User: The target is a prophage damage-inducible protein, with this sequence: MKVELTIDRTKKLPDGAVPALEKELLKRLNNQYENCSLIIRRAGSDGLSVFGGDKDDKKQIEKDPSGNLGKR

The starting design is a nanobody, numbered sequentially along its chain: QVQLVETGGGLVQAGGSLRLSCVASGGSSIILEMGWFRQAPGKERDFVAGINVLVGFTYYQDSVKGRFTISRDNAKNTVYLQMNSLKPEDTAVYYCKAQLISLRPRPTLYDVWGRGTLVTVSS

How does it sit?

Model: All structures and outcomes here come from computation, not measurement. The binder's CDR1 and CDR2 loops cover a largely hydrophobic surface around the target's helical Leu21 and Leu25. CDR3 reaches the target's Met1, Tyr33, Leu48 and Val50, while binder Glu33 pairs with target Lys11.

User: The first round changes the binder's leucine 54 to valine. What happens?

Model: It ranks about the same, so the start remains the running best. This CDR2 residue trades the target's Leu25 for Ala20 while keeping Leu21.

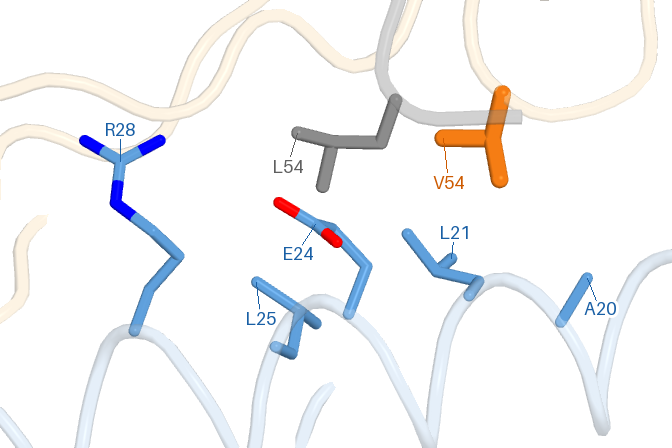
Leucine 54 to valine, with the old side chain gray, the new one orange, and target residues, including Ala20, Leu21 and Leu25, blue. Here and below, any dashes link polar atoms that lie close in one sampled model; only those that persist from model to model count as bonds in the text.

User: And valine 55 to proline?

Model: Computed binding holds level, and the change is dropped. The pose shifts, moving this CDR2 residue from target Ala20 to Pro14 and Ala17. New CDR3 contacts may offset a weaker hold on target Leu25.

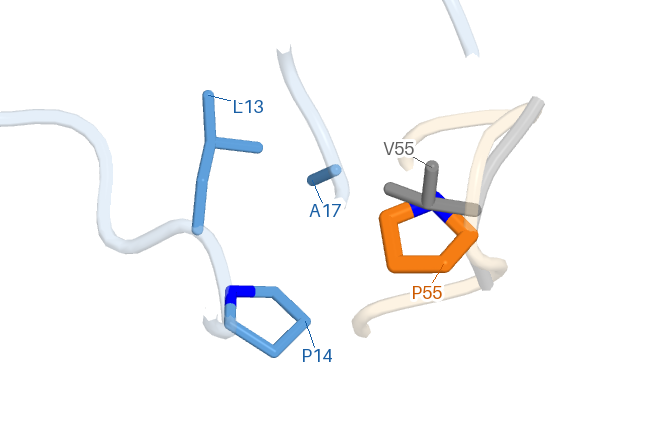
Valine 55 to proline, with target Leu13, Pro14 and Ala17.

User: What about leucine 54 to proline?

Model: Predicted affinity is essentially unchanged, so leucine stays. In a shifted pose, proline keeps target Leu21 and meets Glu24 instead of Leu25.

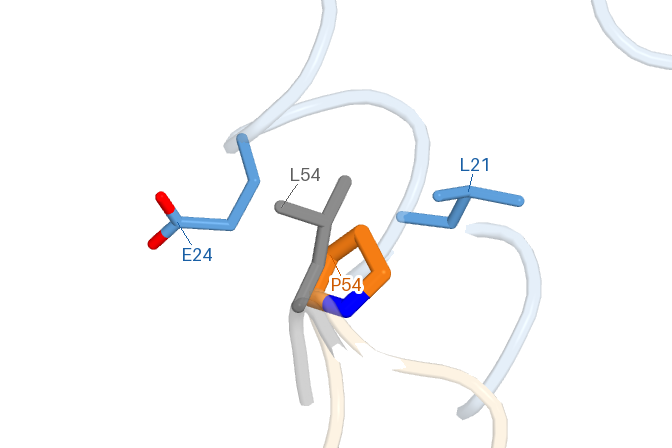
Leucine 54 to proline, with target Leu21 and Glu24.

User: How does proline 105 to leucine fare?

Model: It ranks better and becomes the running best. Either side chain only grazes the target, but its CDR3 neighbours gain: Leu103 rests against target Tyr33, and Arg104 forms a backbone hydrogen bond with that tyrosine. Removing proline's backbone constraint may let the loop settle.

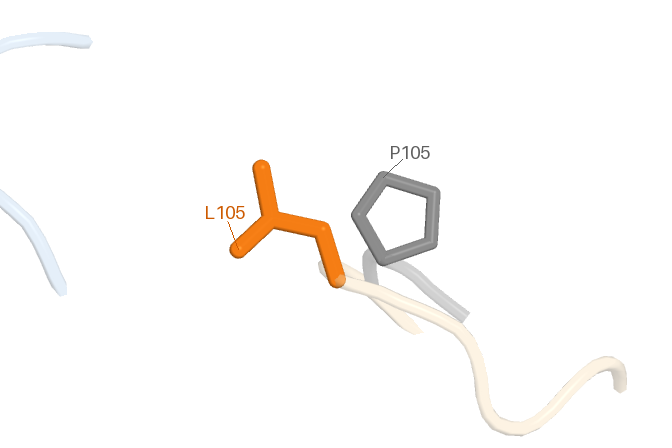
Proline 105 to leucine, with no target residue close enough to draw.

User: And proline 107 to alanine?

Model: Computed binding goes down sharply, so proline stays. Its ring nestles against the target's Met1, Tyr33 and Val50, whereas the alanine variant cannot be placed reliably. The ring probably both fills this hydrophobic patch and shapes CDR3.

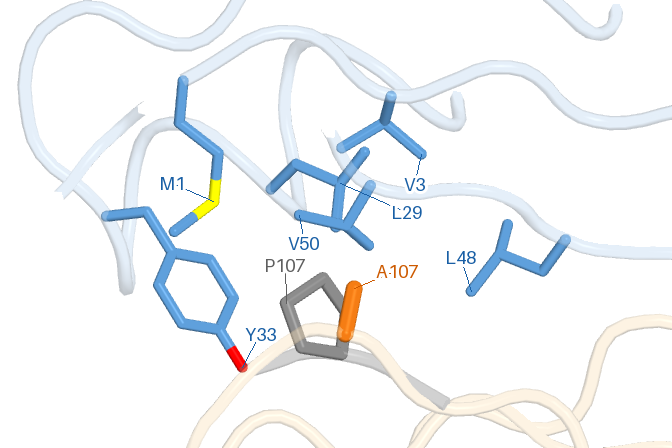
Alanine replacing proline 107, laid onto the earlier pose, with target Met1, Tyr33 and Val50.

User: What does asparagine 52 to tyrosine do?

Model: It is predicted to boost binding and is carried forward. In CDR2, asparagine merely brushes target Leu21. Tyrosine lies against the target's Ile7, Lys11, Leu13 and Leu21 and hydrogen-bonds to Lys11, so a greasy ring with a polar tip seems to suit this mixed surface. The pose also shifts, pairing binder Asp62 with target Lys12.

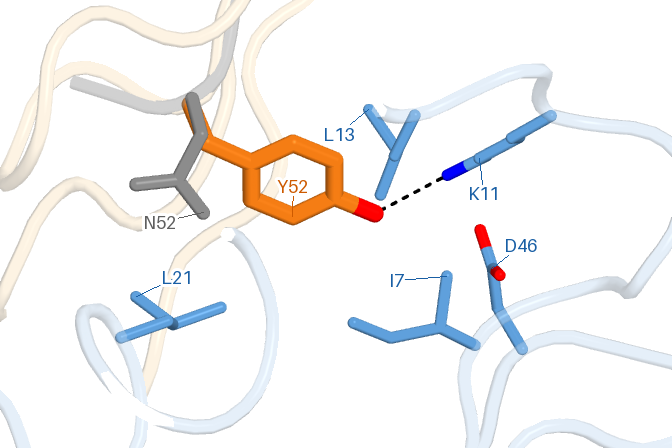
Asparagine 52 to tyrosine, with target Ile7, Lys11, Leu13 and Leu21.

User: And arginine 106 to glycine?

Model: The ranking hardly moves, and arginine is retained. Its contact and hydrogen bond with target Val50 disappear, but the shifted CDR3 gives glycine a backbone hydrogen bond to target Tyr33, perhaps compensating.

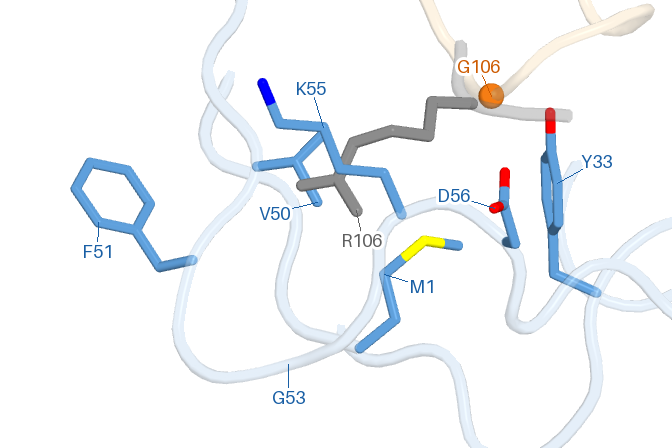
Arginine 106 to glycine, with target Met1, Tyr33 and Val50.

User: How about leucine 54 to isoleucine?

Model: This variant is predicted to bind worse and is set aside. The pose shifts, and the residue exchanges target Leu25 and Arg28 for Glu24. Valine and proline also gave up Leu25 without penalty, though in an earlier design, so that loss alone is a poor explanation.

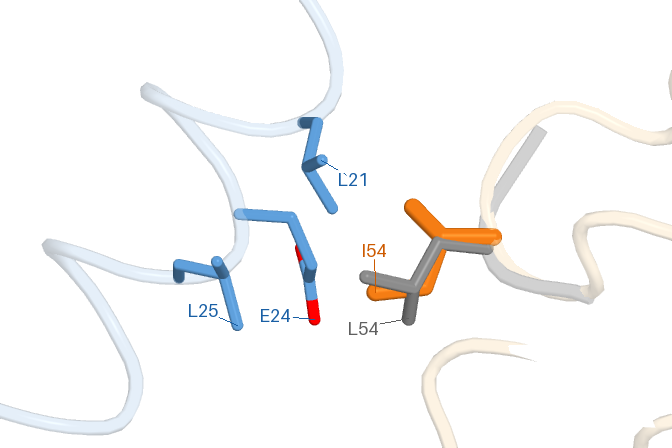
Leucine 54 to isoleucine, with target Leu21, Glu24 and Leu25.

User: And tyrosine 59 to leucine?

Model: Predicted affinity stays about level, so tyrosine remains. Leucine preserves this CDR2 position's contacts with target Lys11 and Leu13 and adds Lys12, suggesting that an aromatic ring is optional.

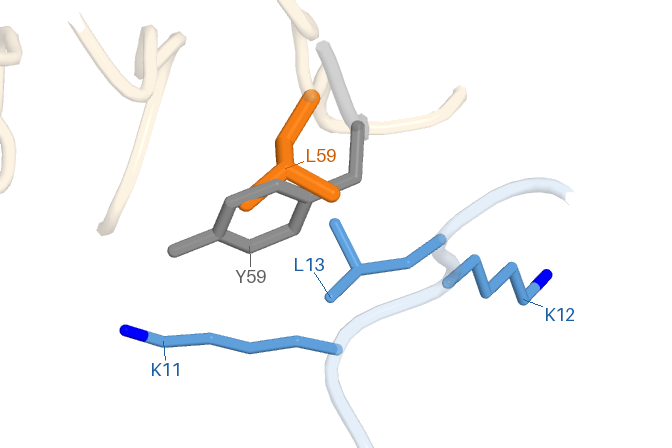
Tyrosine 59 to leucine, with target Lys11, Lys12 and Leu13.

User: What comes of phenylalanine 57 to lysine?

Model: Predicted affinity falls steeply, and the change is discarded. This CDR2 ring covers the target's Pro14, Ala17 and Ala20; with lysine, no dependable pose emerges. A flexible, charged side chain is probably a poor cover for that nonpolar patch.

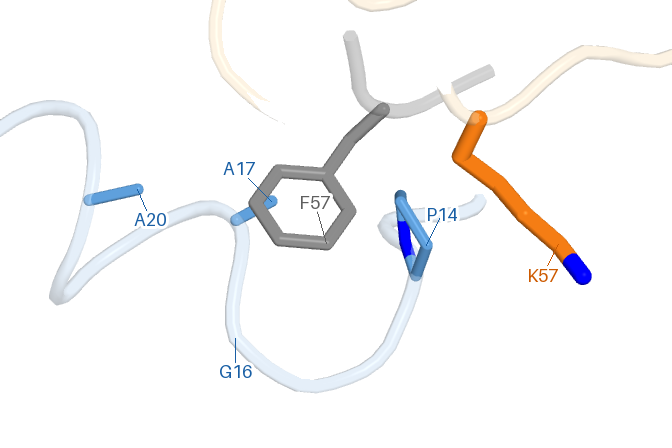
Phenylalanine 57 to lysine, with target Pro14, Ala17 and Ala20.

User: And valine 53 to proline?

Model: It ranks alongside the running best without replacing it. Neither residue touches the target consistently from this CDR2 position. The pose shifts, costing binder Tyr52 its packing against target Lys11 and binder Asp62 its salt bridge, with no evident penalty.

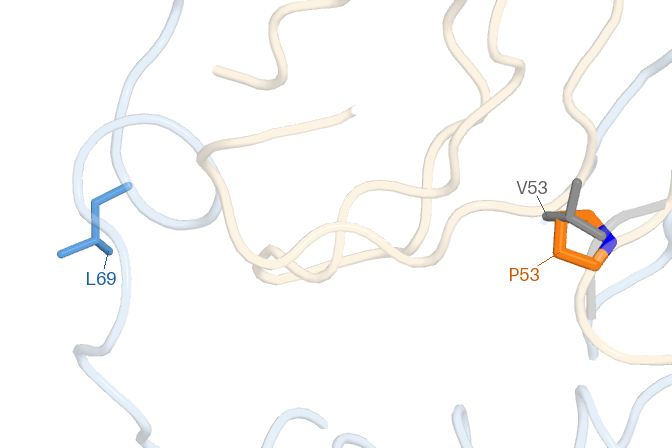
Valine 53 to proline, with target Leu69.

User: What about glutamate 33 to threonine?

Model: Computed binding goes up, making this the running best. In CDR1, glutamate forms a salt bridge with target Lys11 but also sits near the negatively charged target Asp46. Threonine makes no lasting contact, so relief from repulsion plausibly outweighs the lost bridge.

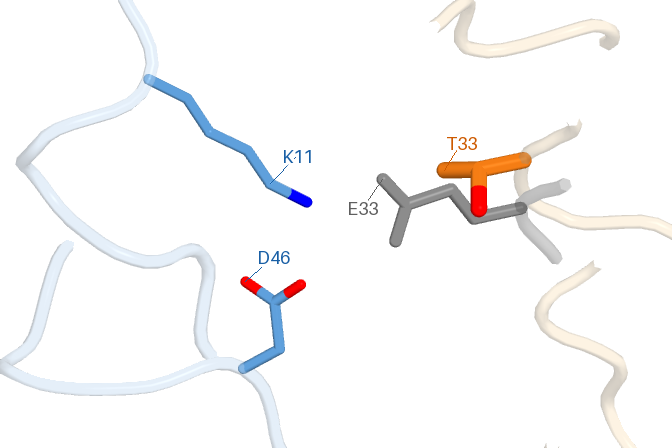
Glutamate 33 to threonine, with target Lys11 and Asp46.

User: And tyrosine 59 to methionine?

Model: It ranks worse, so tyrosine stays. Methionine still touches target Lys11 and Leu13, while binder Tyr52's packing against Lys11 and binder Asp62's salt bridge vanish. Those same losses were tolerated with proline 53, so the contacts leave this result unexplained.

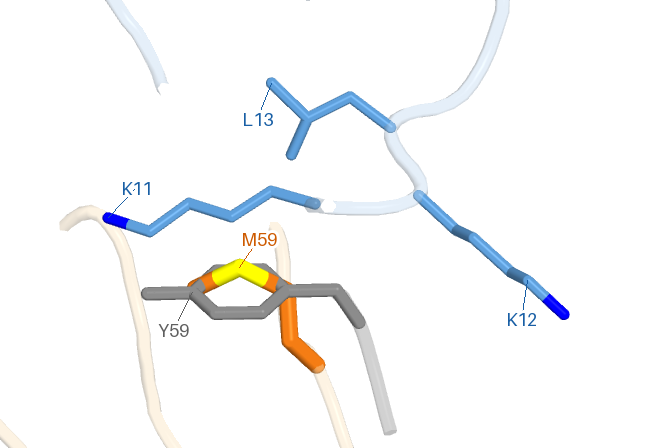
Tyrosine 59 to methionine, with target Lys11, Lys12 and Leu13.

User: How does proline 107 to phenylalanine do?

Model: It is predicted to diminish binding greatly and is dropped. The larger ring keeps proline's partners and adds target Val3 and Leu29, but the pose shifts and binder Leu103 leaves target Tyr33. With alanine also faring badly, proline's particular shape or stiffness seems more important than extra contact.

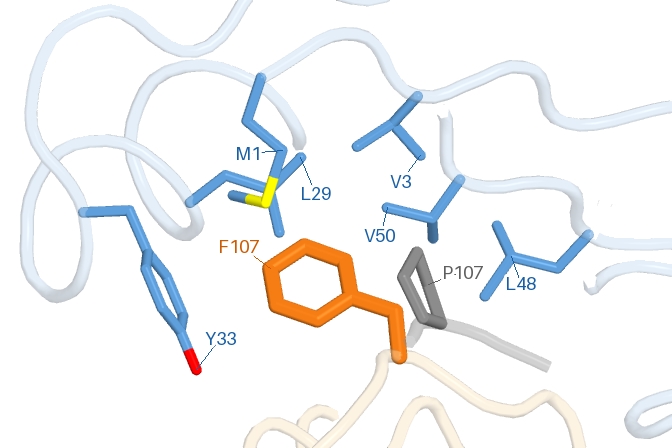
Proline 107 to phenylalanine, with target Met1, Val3, Leu29, Tyr33 and Val50.

User: And leucine 105 to arginine?

Model: Computed binding is much the same, and leucine stays, even though arginine gains a salt bridge with target Asp54. That such different residues tie fits the idea that the earlier gain came from removing proline.

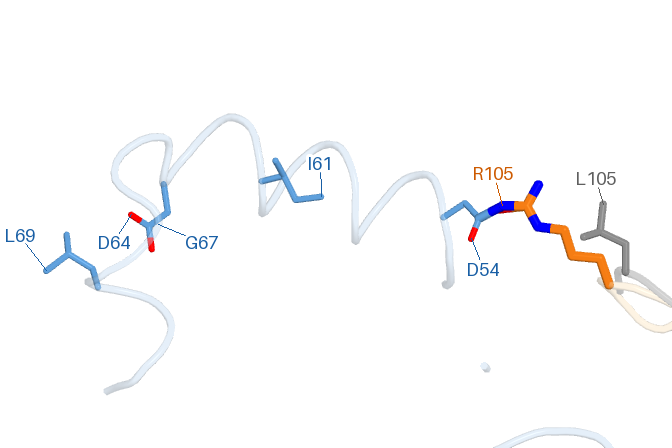
Leucine 105 to arginine, with target Asp54, Ile61 and Asp64.

User: What about leucine 103 to isoleucine?

Model: The ranking is about equal, so the running best stands. Isoleucine keeps target Gln32 but loses Tyr33, a contact that appears dispensable here.

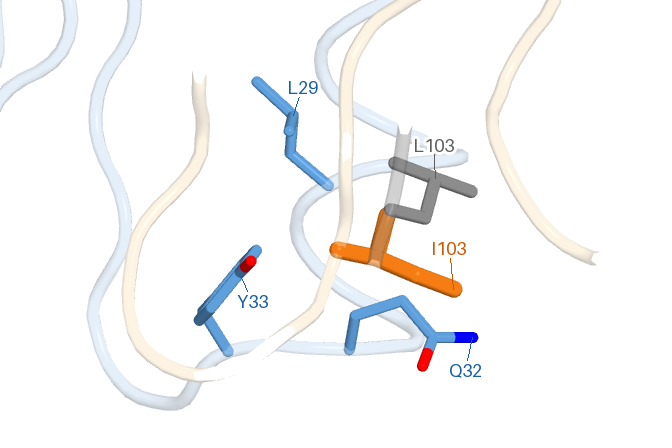
Leucine 103 to isoleucine, with target Leu29, Gln32 and Tyr33.

User: And leucine 32 to phenylalanine?

Model: It is predicted to bind far worse, and leucine is kept. In CDR1, leucine touches target Leu5 and Leu21. Phenylalanine also reaches Ile7, but the pose shifts and binder Tyr52 loses both Ile7 and Lys11, hydrogen bond included. The bulkier ring probably crowds the tyrosine out.

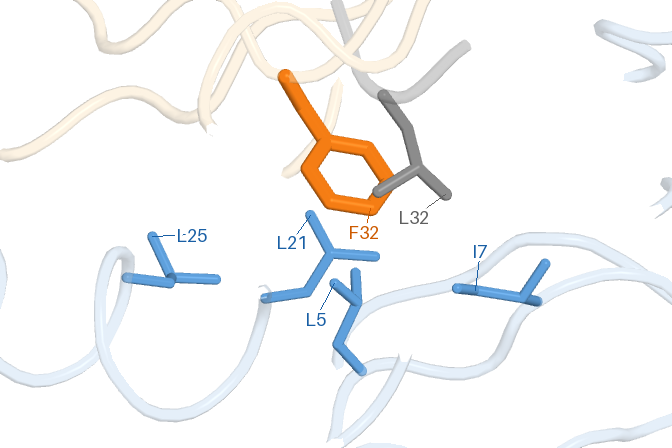
Leucine 32 to phenylalanine, with target Leu5, Ile7, Leu21 and Leu25.

User: Which design comes out best overall?

Model: The one combining proline 105 to leucine, asparagine 52 to tyrosine and glutamate 33 to threonine. It ranks far better than the start, with a confidently predicted interface.

Its sequence is: QVQLVETGGGLVQAGGSLRLSCVASGGSSIILTMGWFRQAPGKERDFVAGIYVLVGFTYYQDSVKGRFTISRDNAKNTVYLQMNSLKPEDTAVYYCKAQLISLRLRPTLYDVWGRGTLVTVSS

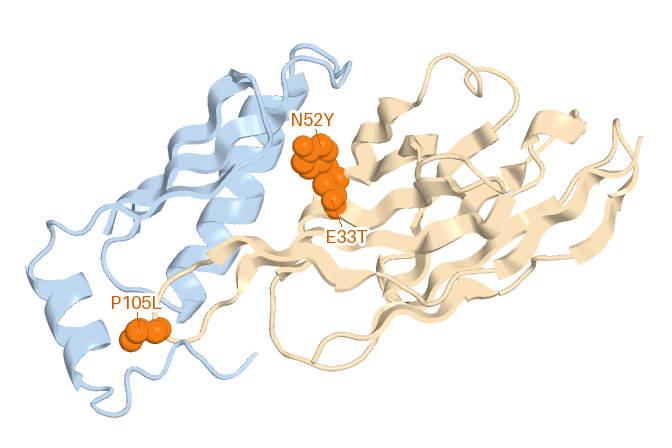
The final complex, with the target pale blue, the binder pale orange, and side chains that differ from the start as orange spheres.

User: So what does this target want from a binder?

Model: The predictions favor well-fitted hydrophobic cover. That means binder Tyr52 against target Ile7, Leu13 and Leu21, with a hydrogen bond to Lys11; Phe57 over target Pro14, Ala17 and Ala20; and Pro107 against target Met1, Tyr33 and Val50. Binder Leu32 and Leu54 suit the surface around target Leu21, and tyrosine or leucine serves at binder position 59. The binder's Ile30, Ile101 and Leu109 add further cover, though no round tests them.

They also favor a neutral residue at binder position 33, near target Asp46, and leucine or arginine over proline at 105. They disfavor extra bulk at 32, lysine at 57, isoleucine at 54, methionine at 59, and either alanine or phenylalanine at 107. An added contact or salt bridge does not by itself raise predicted affinity.